Mutations in a nanobody designed against a clostridial DUF2283 domain-containing protein

The site on this DUF2283 domain-containing protein from Clostridia mixes acidic side chains with aromatic rings. A binder must cover the nonpolar surface without stranding the nearby carboxylates, which are costly to remove from water.

Target sequence: MRLRYYDKHGAEIQVGMLLRHDDGAIERVLEGVNSNGDITLGFEASASEIYPLSEFNLREWEIAAE

Starting nanobody (VHH): QVQLQESGGGLVQAGGSLRLSCAASGRTPFIRAMGWFRQAPGTEREFVAAIKRLDGDTYYADSVKGRFTISIDKAKNTVYLQMNSLKPEDTAVYYCAALVIGPGSGDNDYWGQGTQVTVSS

Computed backbone of the complex, before any changes:
């Protein structure tokens, strides 16, 4: 069971979505494994890893159109 | 990757004040925390102050508590160090540092070039 995450408008974030930061940065959401071995959502990293969404202030991010 | 640019250093008399600034650019949404370290000649670099970007929690070395205040302007991705009641022992090169979120909850450190603060008696 993985935690659910919501953007700054309260919309649920799903695998494959793009999120836009208030400063204009865009990141793709993937499912991956965090350092505890739990399956979770995160931004795509350059390796086969993610930046877990738990590390970010999602009040600064909104779901973006592709 | 994050770039850090310090400013605000200089010469000041004991008892005086200075305000240091550090502007961050690059992948700034990934910054977990920013802070200041200092190094005087012949000594190791020492922690001064830090602020977490997410919740704004602040941390200070005992030697500066009550005299220095760290703050952040999130819109400008800039942290400030207000240094009051300066003493000659505060003389050092002050380095801005950023702790940046890495993959798998790892962190990477980024450092500025440093700005000289000289407190004369």
């Amino acid at each position: 069971m993985r935690l659910r995450y919501y953007d700054k408008h309260g919309a649920e974030i799903q695998v494959g979505m793009l999120l836009r930061h208030d400063d204009g940065a865009i990141e793709r959401v993937l499912e991956g494994v965090n350092s505890n071995g739990d399956i979770t959502l995160g931004f795509e990293a350059s390796a086969s890893e993610i930046y877990p969404l738990s590390e970010f202030n999602l009040r600064e991010w909104e779901i973006a159109a592709e | 990757q994050v770039q850090l640019q310090e400013s605000g250093g200089g010469l000041v008399q004991a008892g005086g004040s200075l305000r240091l600034s550090c502007a961050a650019s690059g992948r700034t949404p990934f910054i977990r925390a920013m802070g200041w370290f200092r190094q005087a000649p012949g000594t190791e670099r020492e922690f001064v102050a830090a602020i977490k970007r997410l919740d704004g929690d602040t941390y200070y070395a005992d030697s500066v508590k009550g005299r220095f205040t760290i703050s952040i302007d999130k819109a400008k991705n800039t942290v400030y160090l207000q240094m009051n009641s300066l003493k000659p022992e505060d003389t050092a090169v002050y380095y801005c540092a950023a702790l940046v979120i890495g993959p798998g909850s790892g962190d990477n450190d980024y450092w500025g070039q440093g700005t000289q603060v000289t407190v004369s008696s």

All structures and outcomes were computational predictions, and none was measured. Residues are numbered sequentially along each chain, not by an antibody scheme. Each round applied two mutations to the baseline, the best nanobody up to that point.

Round 1. Arg53→Ser with Gly102→Tyr scored far below the starting baseline. In CDR2, Arg53 had formed a salt bridge with target Glu60, which a short, neutral serine cannot reproduce. In CDR3, Gly102 had only grazed target Tyr51, and a ring there may have crowded the loop. The variant could not be placed reliably on the target.

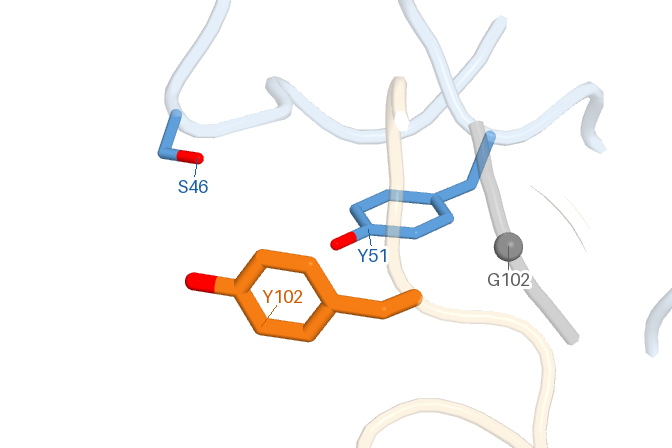
Gly102→Tyr laid onto the baseline pose near target Ser46 and Tyr51, with the old side chain gray, the new one orange and target residues blue. Throughout, dashed lines are the polar contacts of just the one model drawn; only those that persist from model to model count as bonds in the text.

Round 2. Arg27→His with Phe30→Tyr, both in CDR1, was predicted to be strongly deleterious. Arg27 had paired with target Glu27 while hydrogen bonding to and lying against target Tyr51. Phe30 had rested on target Glu27, Tyr51 and Phe56. Histidine is shorter than arginine and mostly uncharged, while tyrosine adds a hydroxyl that needs a partner. No dependable binding geometry emerged.

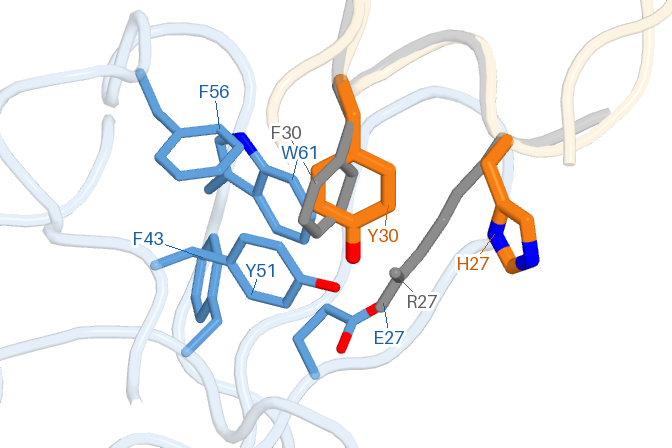
Phe30→Tyr and Arg27→His laid onto the baseline pose, with target Glu27, Phe43, Tyr51, Phe56 and Trp61.

Round 3. A variant carrying Arg53→His and Gly104→Asp was expected to be a much weaker binder. Histidine was a poor candidate for the salt bridge to target Glu60. Gly104, in CDR3, had made a backbone-to-backbone hydrogen bond with target Ile50, and aspartate would bring bulk and negative charge close to an acidic surface. The complex was too uncertain to show either effect.

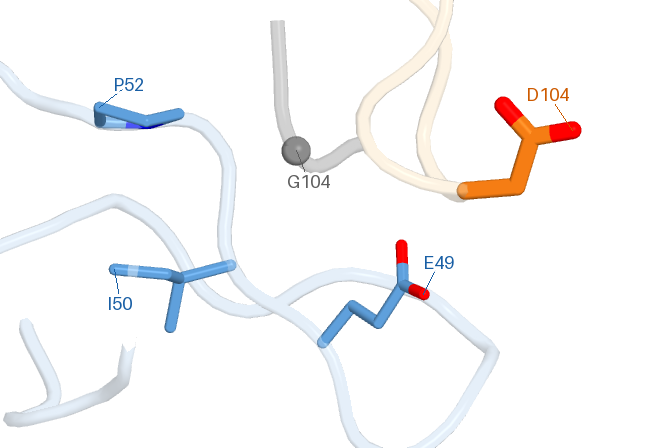
Gly104→Asp laid onto the baseline pose beside target Glu49, Ile50 and Pro52.

Round 4. Arg32→Ile with Ser105→Thr scored below the baseline. Isoleucine removed the charge with which CDR1 had engaged target Glu55. Threonine added a branch in CDR3, where Ser105 had just brushed target Ser35. The lost salt bridge seemed the likelier cause, but the mutations were not separated and the new contacts were unresolved.

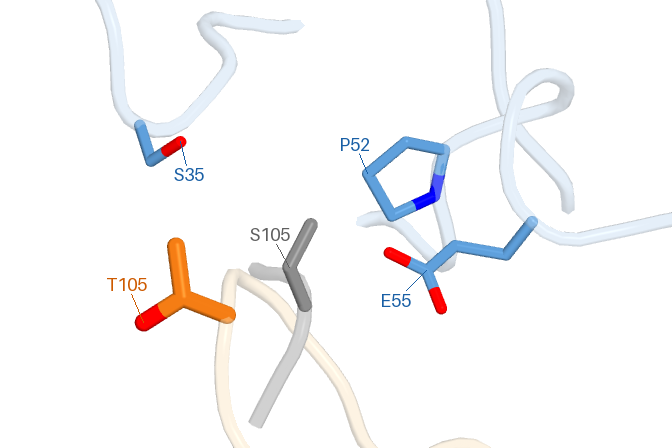
Ser105→Thr with target Ser35, Pro52 and Glu55.

Round 5. The prediction for Arg27→Leu with Pro103→Gln was strongly deleterious. Leucine could provide neither the salt bridge to target Glu27 nor the hydrogen bond to target Tyr51. In CDR3, Pro103 had lain against target Ala45, Glu49 and Tyr51, a spot that a long, flexible glutamine may have fitted poorly. No credible pose was obtained.

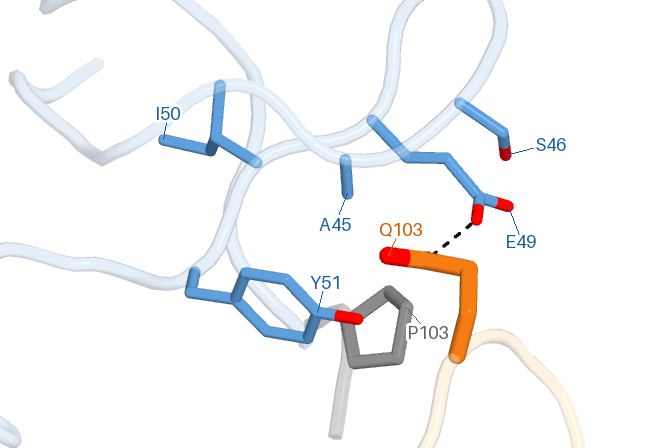
Pro103→Gln with target Ala45, Glu49, Ile50 and Tyr51.

Round 6. Phe30→Lys with Arg32→Gly was expected to bind far more weakly. The pair put a charged chain where a ring had met target Tyr51 and Phe56, and deleted the partner of target Glu55. The placement was unreliable. Net charge was unchanged, suggesting that overall charge alone was not enough.

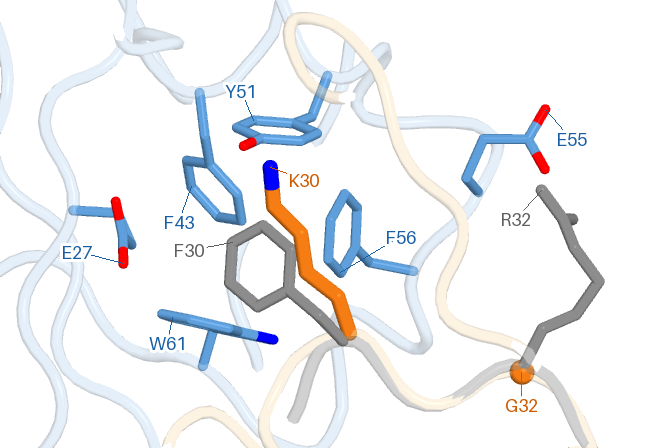
Phe30→Lys and Arg32→Gly laid onto the baseline pose, with target Glu27, Tyr51, Glu55 and Phe56.

Round 7. Combining Phe30→Trp with Ile101→Leu gave a design that scored far below the baseline. Ile101, in CDR3, had packed against target Tyr51, Glu55 and Phe56, sharing both aromatic rings with Phe30. The replacements stayed hydrophobic, but tryptophan is larger and leucine branches differently. Shape may therefore have mattered, although no trustworthy complex was available to confirm it.

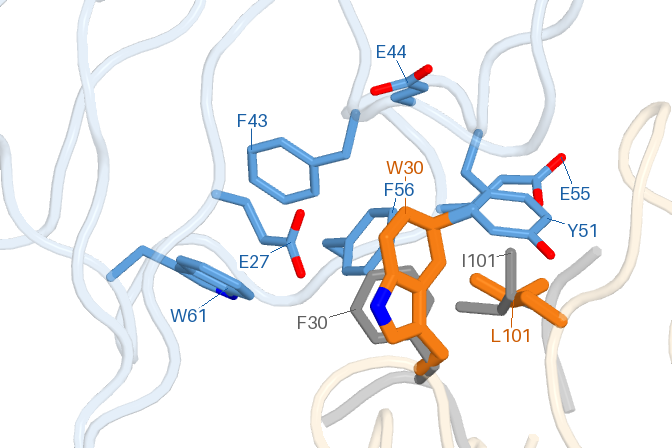
Phe30→Trp and Ile101→Leu with target Phe43, Tyr51, Glu55, Phe56 and Trp61.

Round 8. Phe30→Val with Arg53→Val was predicted to be highly deleterious. A small valine would cover less of target Tyr51 and Phe56 than the ring had, and the second valine offered no charge to target Glu60. Either loss could have accounted for the lack of a well-defined binding mode.

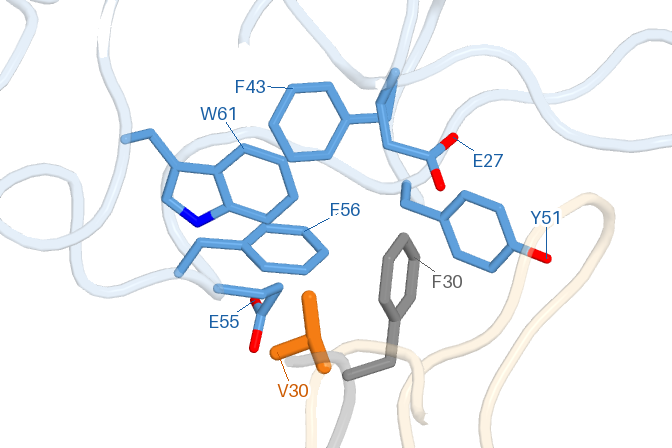
Phe30→Val laid onto the baseline pose, with target Glu27, Tyr51 and Phe56.

Round 9. With Thr28→Phe and Phe30→Leu, the nanobody was expected to be a much weaker binder. Thr28, in CDR1, had hydrogen bonded to target Asp23, which a phenyl ring cannot do. Leucine kept position 30 nonpolar but lacked a flat face for the target's aromatic residues. Where the variant would sit remained uncertain.

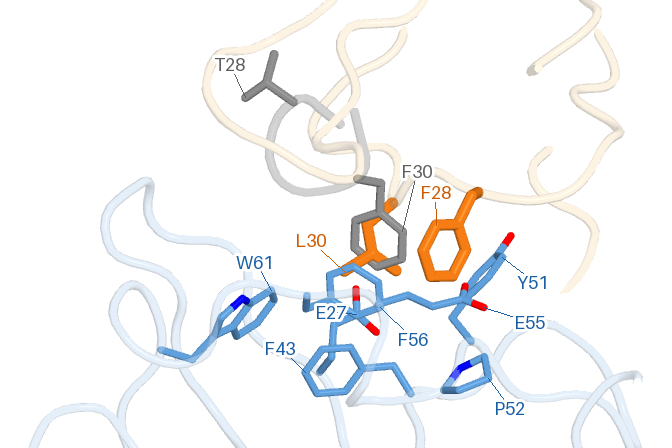
Phe30→Leu and Thr28→Phe with target Glu27, Phe43, Tyr51, Phe56 and Trp61.

Round 10. Leu54→Ser with Ile101→Tyr fell far below the baseline in score. Serine shrank the CDR2 side chain that had rested on target Asn57. Tyrosine may have been too large for the space isoleucine had filled beside target Tyr51, Glu55 and Phe56. No reliable arrangement was found to test either explanation.

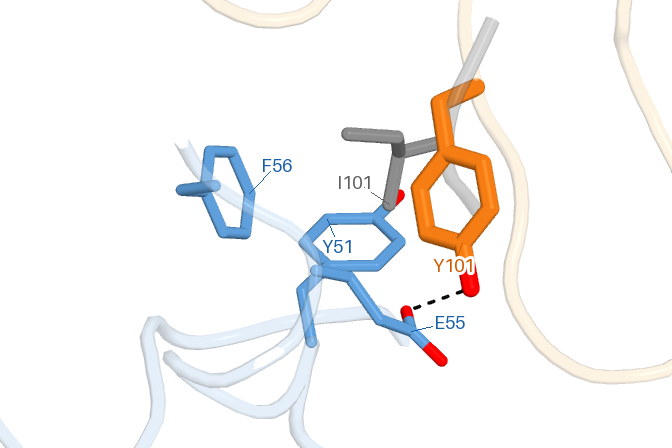
Ile101→Tyr with target Tyr51, Glu55 and Phe56.

Round 11. Ile101→His with Gly104→Trp was predicted to be severely deleterious. Histidine brought a polar ring to a largely hydrophobic contact. Tryptophan placed the largest side chain where the backbone had bonded to target Ile50, plausibly obstructing that approach. The modelled complex was not dependable.

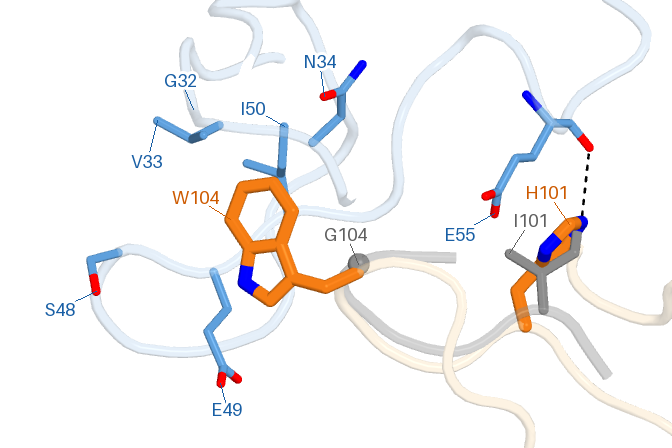
Ile101→His and Gly104→Trp with target Val33, Asn34, Glu49, Ile50 and Glu55.

Round 12. Leu54→Phe with Pro103→Thr scored above the baseline. Phe54 kept the contact with target Asn57 and also reached target Glu60. Thr103 lay against target Ile50 and Tyr51, giving up proline's contacts with target Ala45 and Glu49. In CDR1, Arg27 gained a hydrogen bond to the backbone of target Glu44, Pro29 met target Ala25, and Phe30 met target Phe43. A broader ring and a compact replacement for proline may have let the loops settle better, though neither could be credited alone. Both entered the baseline.

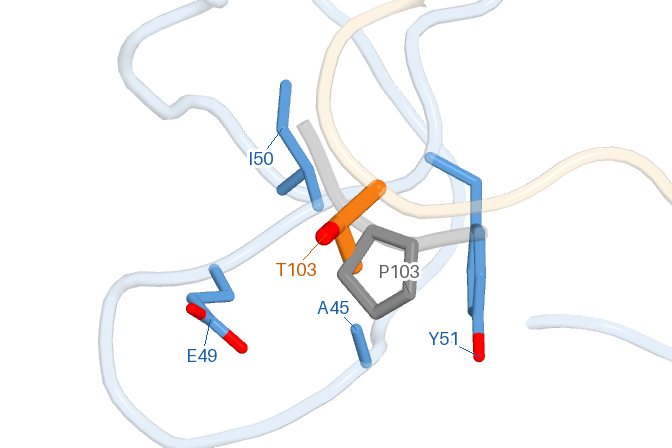
Pro103→Thr with target Ala45, Glu49, Ile50 and Tyr51.

Round 13. Arg27→Lys with Phe30→Met was expected to bind much more weakly than the updated baseline. Lysine retained the charge but not the flat guanidinium group, suited to engaging target Glu27, Glu44 and Tyr51 at once. Flexible methionine replaced a ring that now touched target Glu27, Phe43, Tyr51, Phe56 and Trp61. Despite the conservative chemistry, no convincing pose resulted.

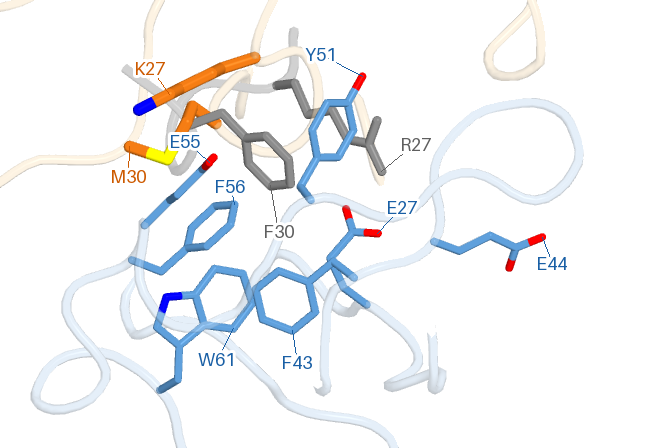
Phe30→Met and Arg27→Lys with target Glu27, Phe43, Glu44, Tyr51, Phe56 and Trp61.

Round 14. Pro29→Val with Arg32→Tyr scored far below the baseline. Pro29 had sat against target His21, Ala25 and Trp61, and its ring may also have held CDR1 in shape. Tyrosine could not preserve the salt bridge to target Glu55. The variant's contacts could not be established.

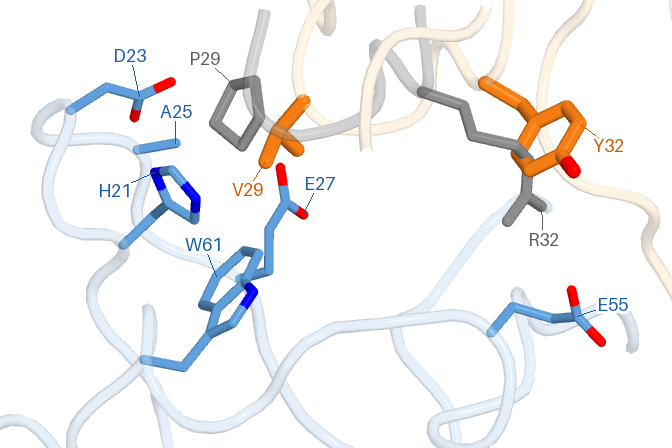
Pro29→Val and Arg32→Tyr with target His21, Ala25, Glu55 and Trp61.

Round 15. Arg32→Lys with Ser105→Gly was predicted to be beneficial. Lys32 preserved the salt bridge to target Glu55. Gly105 gave up a hydrogen bond that serine had by then formed with target Ser35, and only grazed target Ser35, Pro52 and Glu55. However, Gly104 gained backbone-to-backbone hydrogen bonds with target Ser35 and Ile50, and Ile101 regained contact with target Tyr51. CDR1 lost three contacts: Arg27 to target Glu44, Thr28 to target Asp23, and Pro29 to target Ala25. The added glycine may have let CDR3 lie closer, but its effect was not isolated. Both mutations were carried forward.

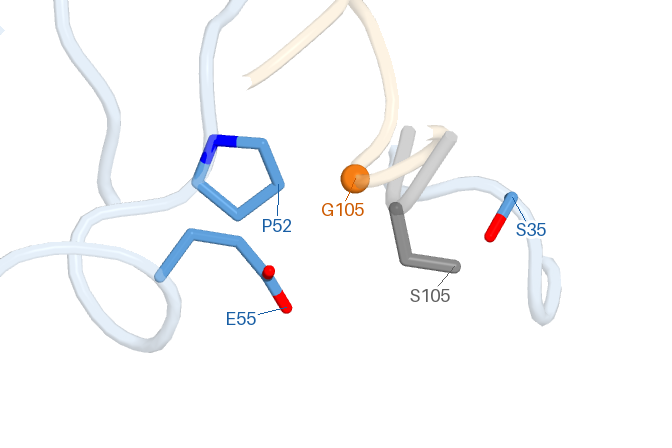
Ser105→Gly with target Ser35, Pro52 and Glu55.

Round 16. The variant with Arg53→Tyr and Phe54→Asn was expected to be a weaker binder than this baseline. The salt bridge to target Glu60 and the packing against target Asn57 both disappeared, and neither new residue held a persistent contact. Neutral polar groups apparently did not substitute for a cation beside a nonpolar side chain.

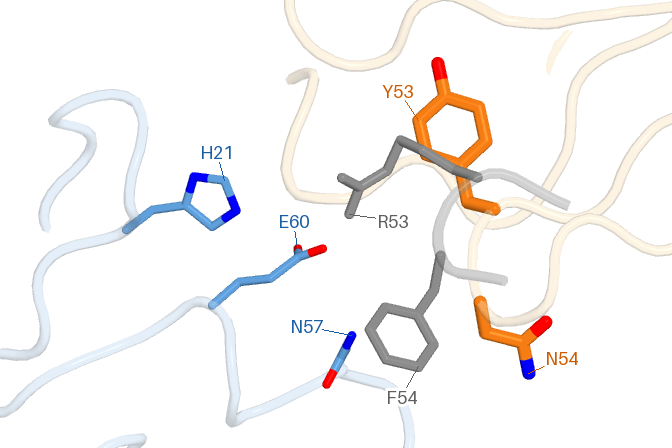
Phe54→Asn and Arg53→Tyr with target His21, Asn57 and Glu60.

Round 17. Arg27→Ser with Arg53→Lys scored far below the baseline. Ser27 kept none of arginine's interactions with target Glu27 and Tyr51. Lys53, although positive, made no lasting contact with target Glu60 or any other target residue. This could have reflected its shorter reach or a wider disturbance caused by the change at position 27.

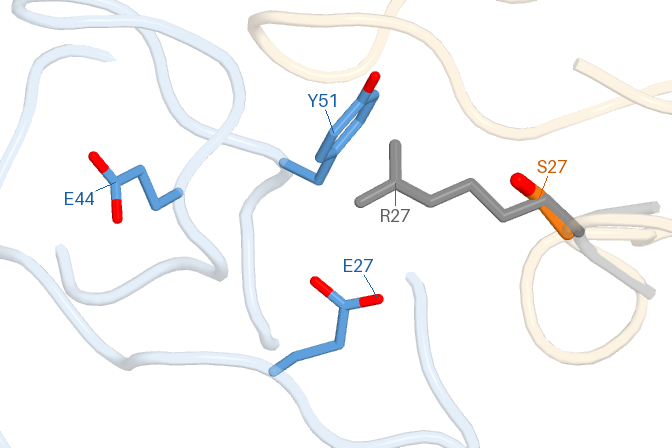
Arg27→Ser with target Glu27, Glu44 and Tyr51.

The best design came from round 15 and carried Arg32→Lys, Leu54→Phe, Pro103→Thr and Ser105→Gly. It scored far above the starting nanobody, and its predicted interface was moderately confident.

Final nanobody: QVQLQESGGGLVQAGGSLRLSCAASGRTPFIKAMGWFRQAPGTEREFVAAIKRFDGDTYYADSVKGRFTISIDKAKNTVYLQMNSLKPEDTAVYYCAALVIGTGGGDNDYWGQGTQVTVSS

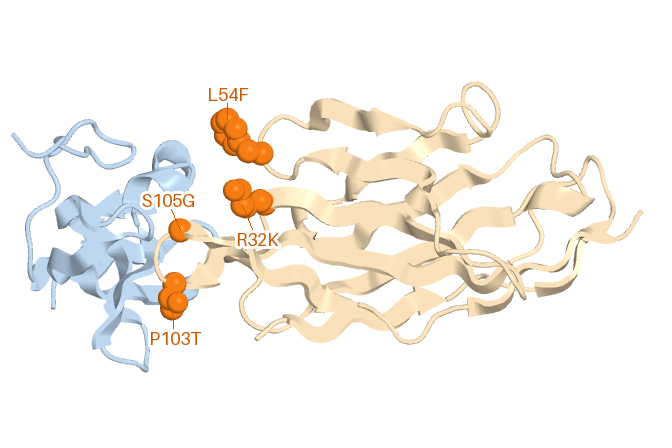
The final complex, with the target pale blue, the nanobody pale orange and the side chains that differ from the start as orange spheres.

Because every mutation was tested in a pair, preferences at single positions remain inferences. The predictions favored a nonpolar center, with nanobody Phe30 and Ile101 on target Tyr51 and Phe56, and Pro29 against target His21 and Trp61. Around it they favored three cations: Arg27 for target Glu27 and Tyr51, lysine or arginine at position 32 for target Glu55, and Arg53 for target Glu60. The best design also had a large nonpolar residue at position 54 against target Asn57, and a compact threonine at 103 against target Tyr51. Glycines at 104 and 105 accompanied backbone pairing with target Ser35 and Ile50.

The predictions disfavored variants that neutralized any of the three cations, added side chains at glycines 102 or 104, or reshaped Phe30 or Ile101, even conservatively. Acidic residues near the target's carboxylates also warrant caution: nanobody Asp107 remained close to target Glu55, a possible repulsion that no round tested.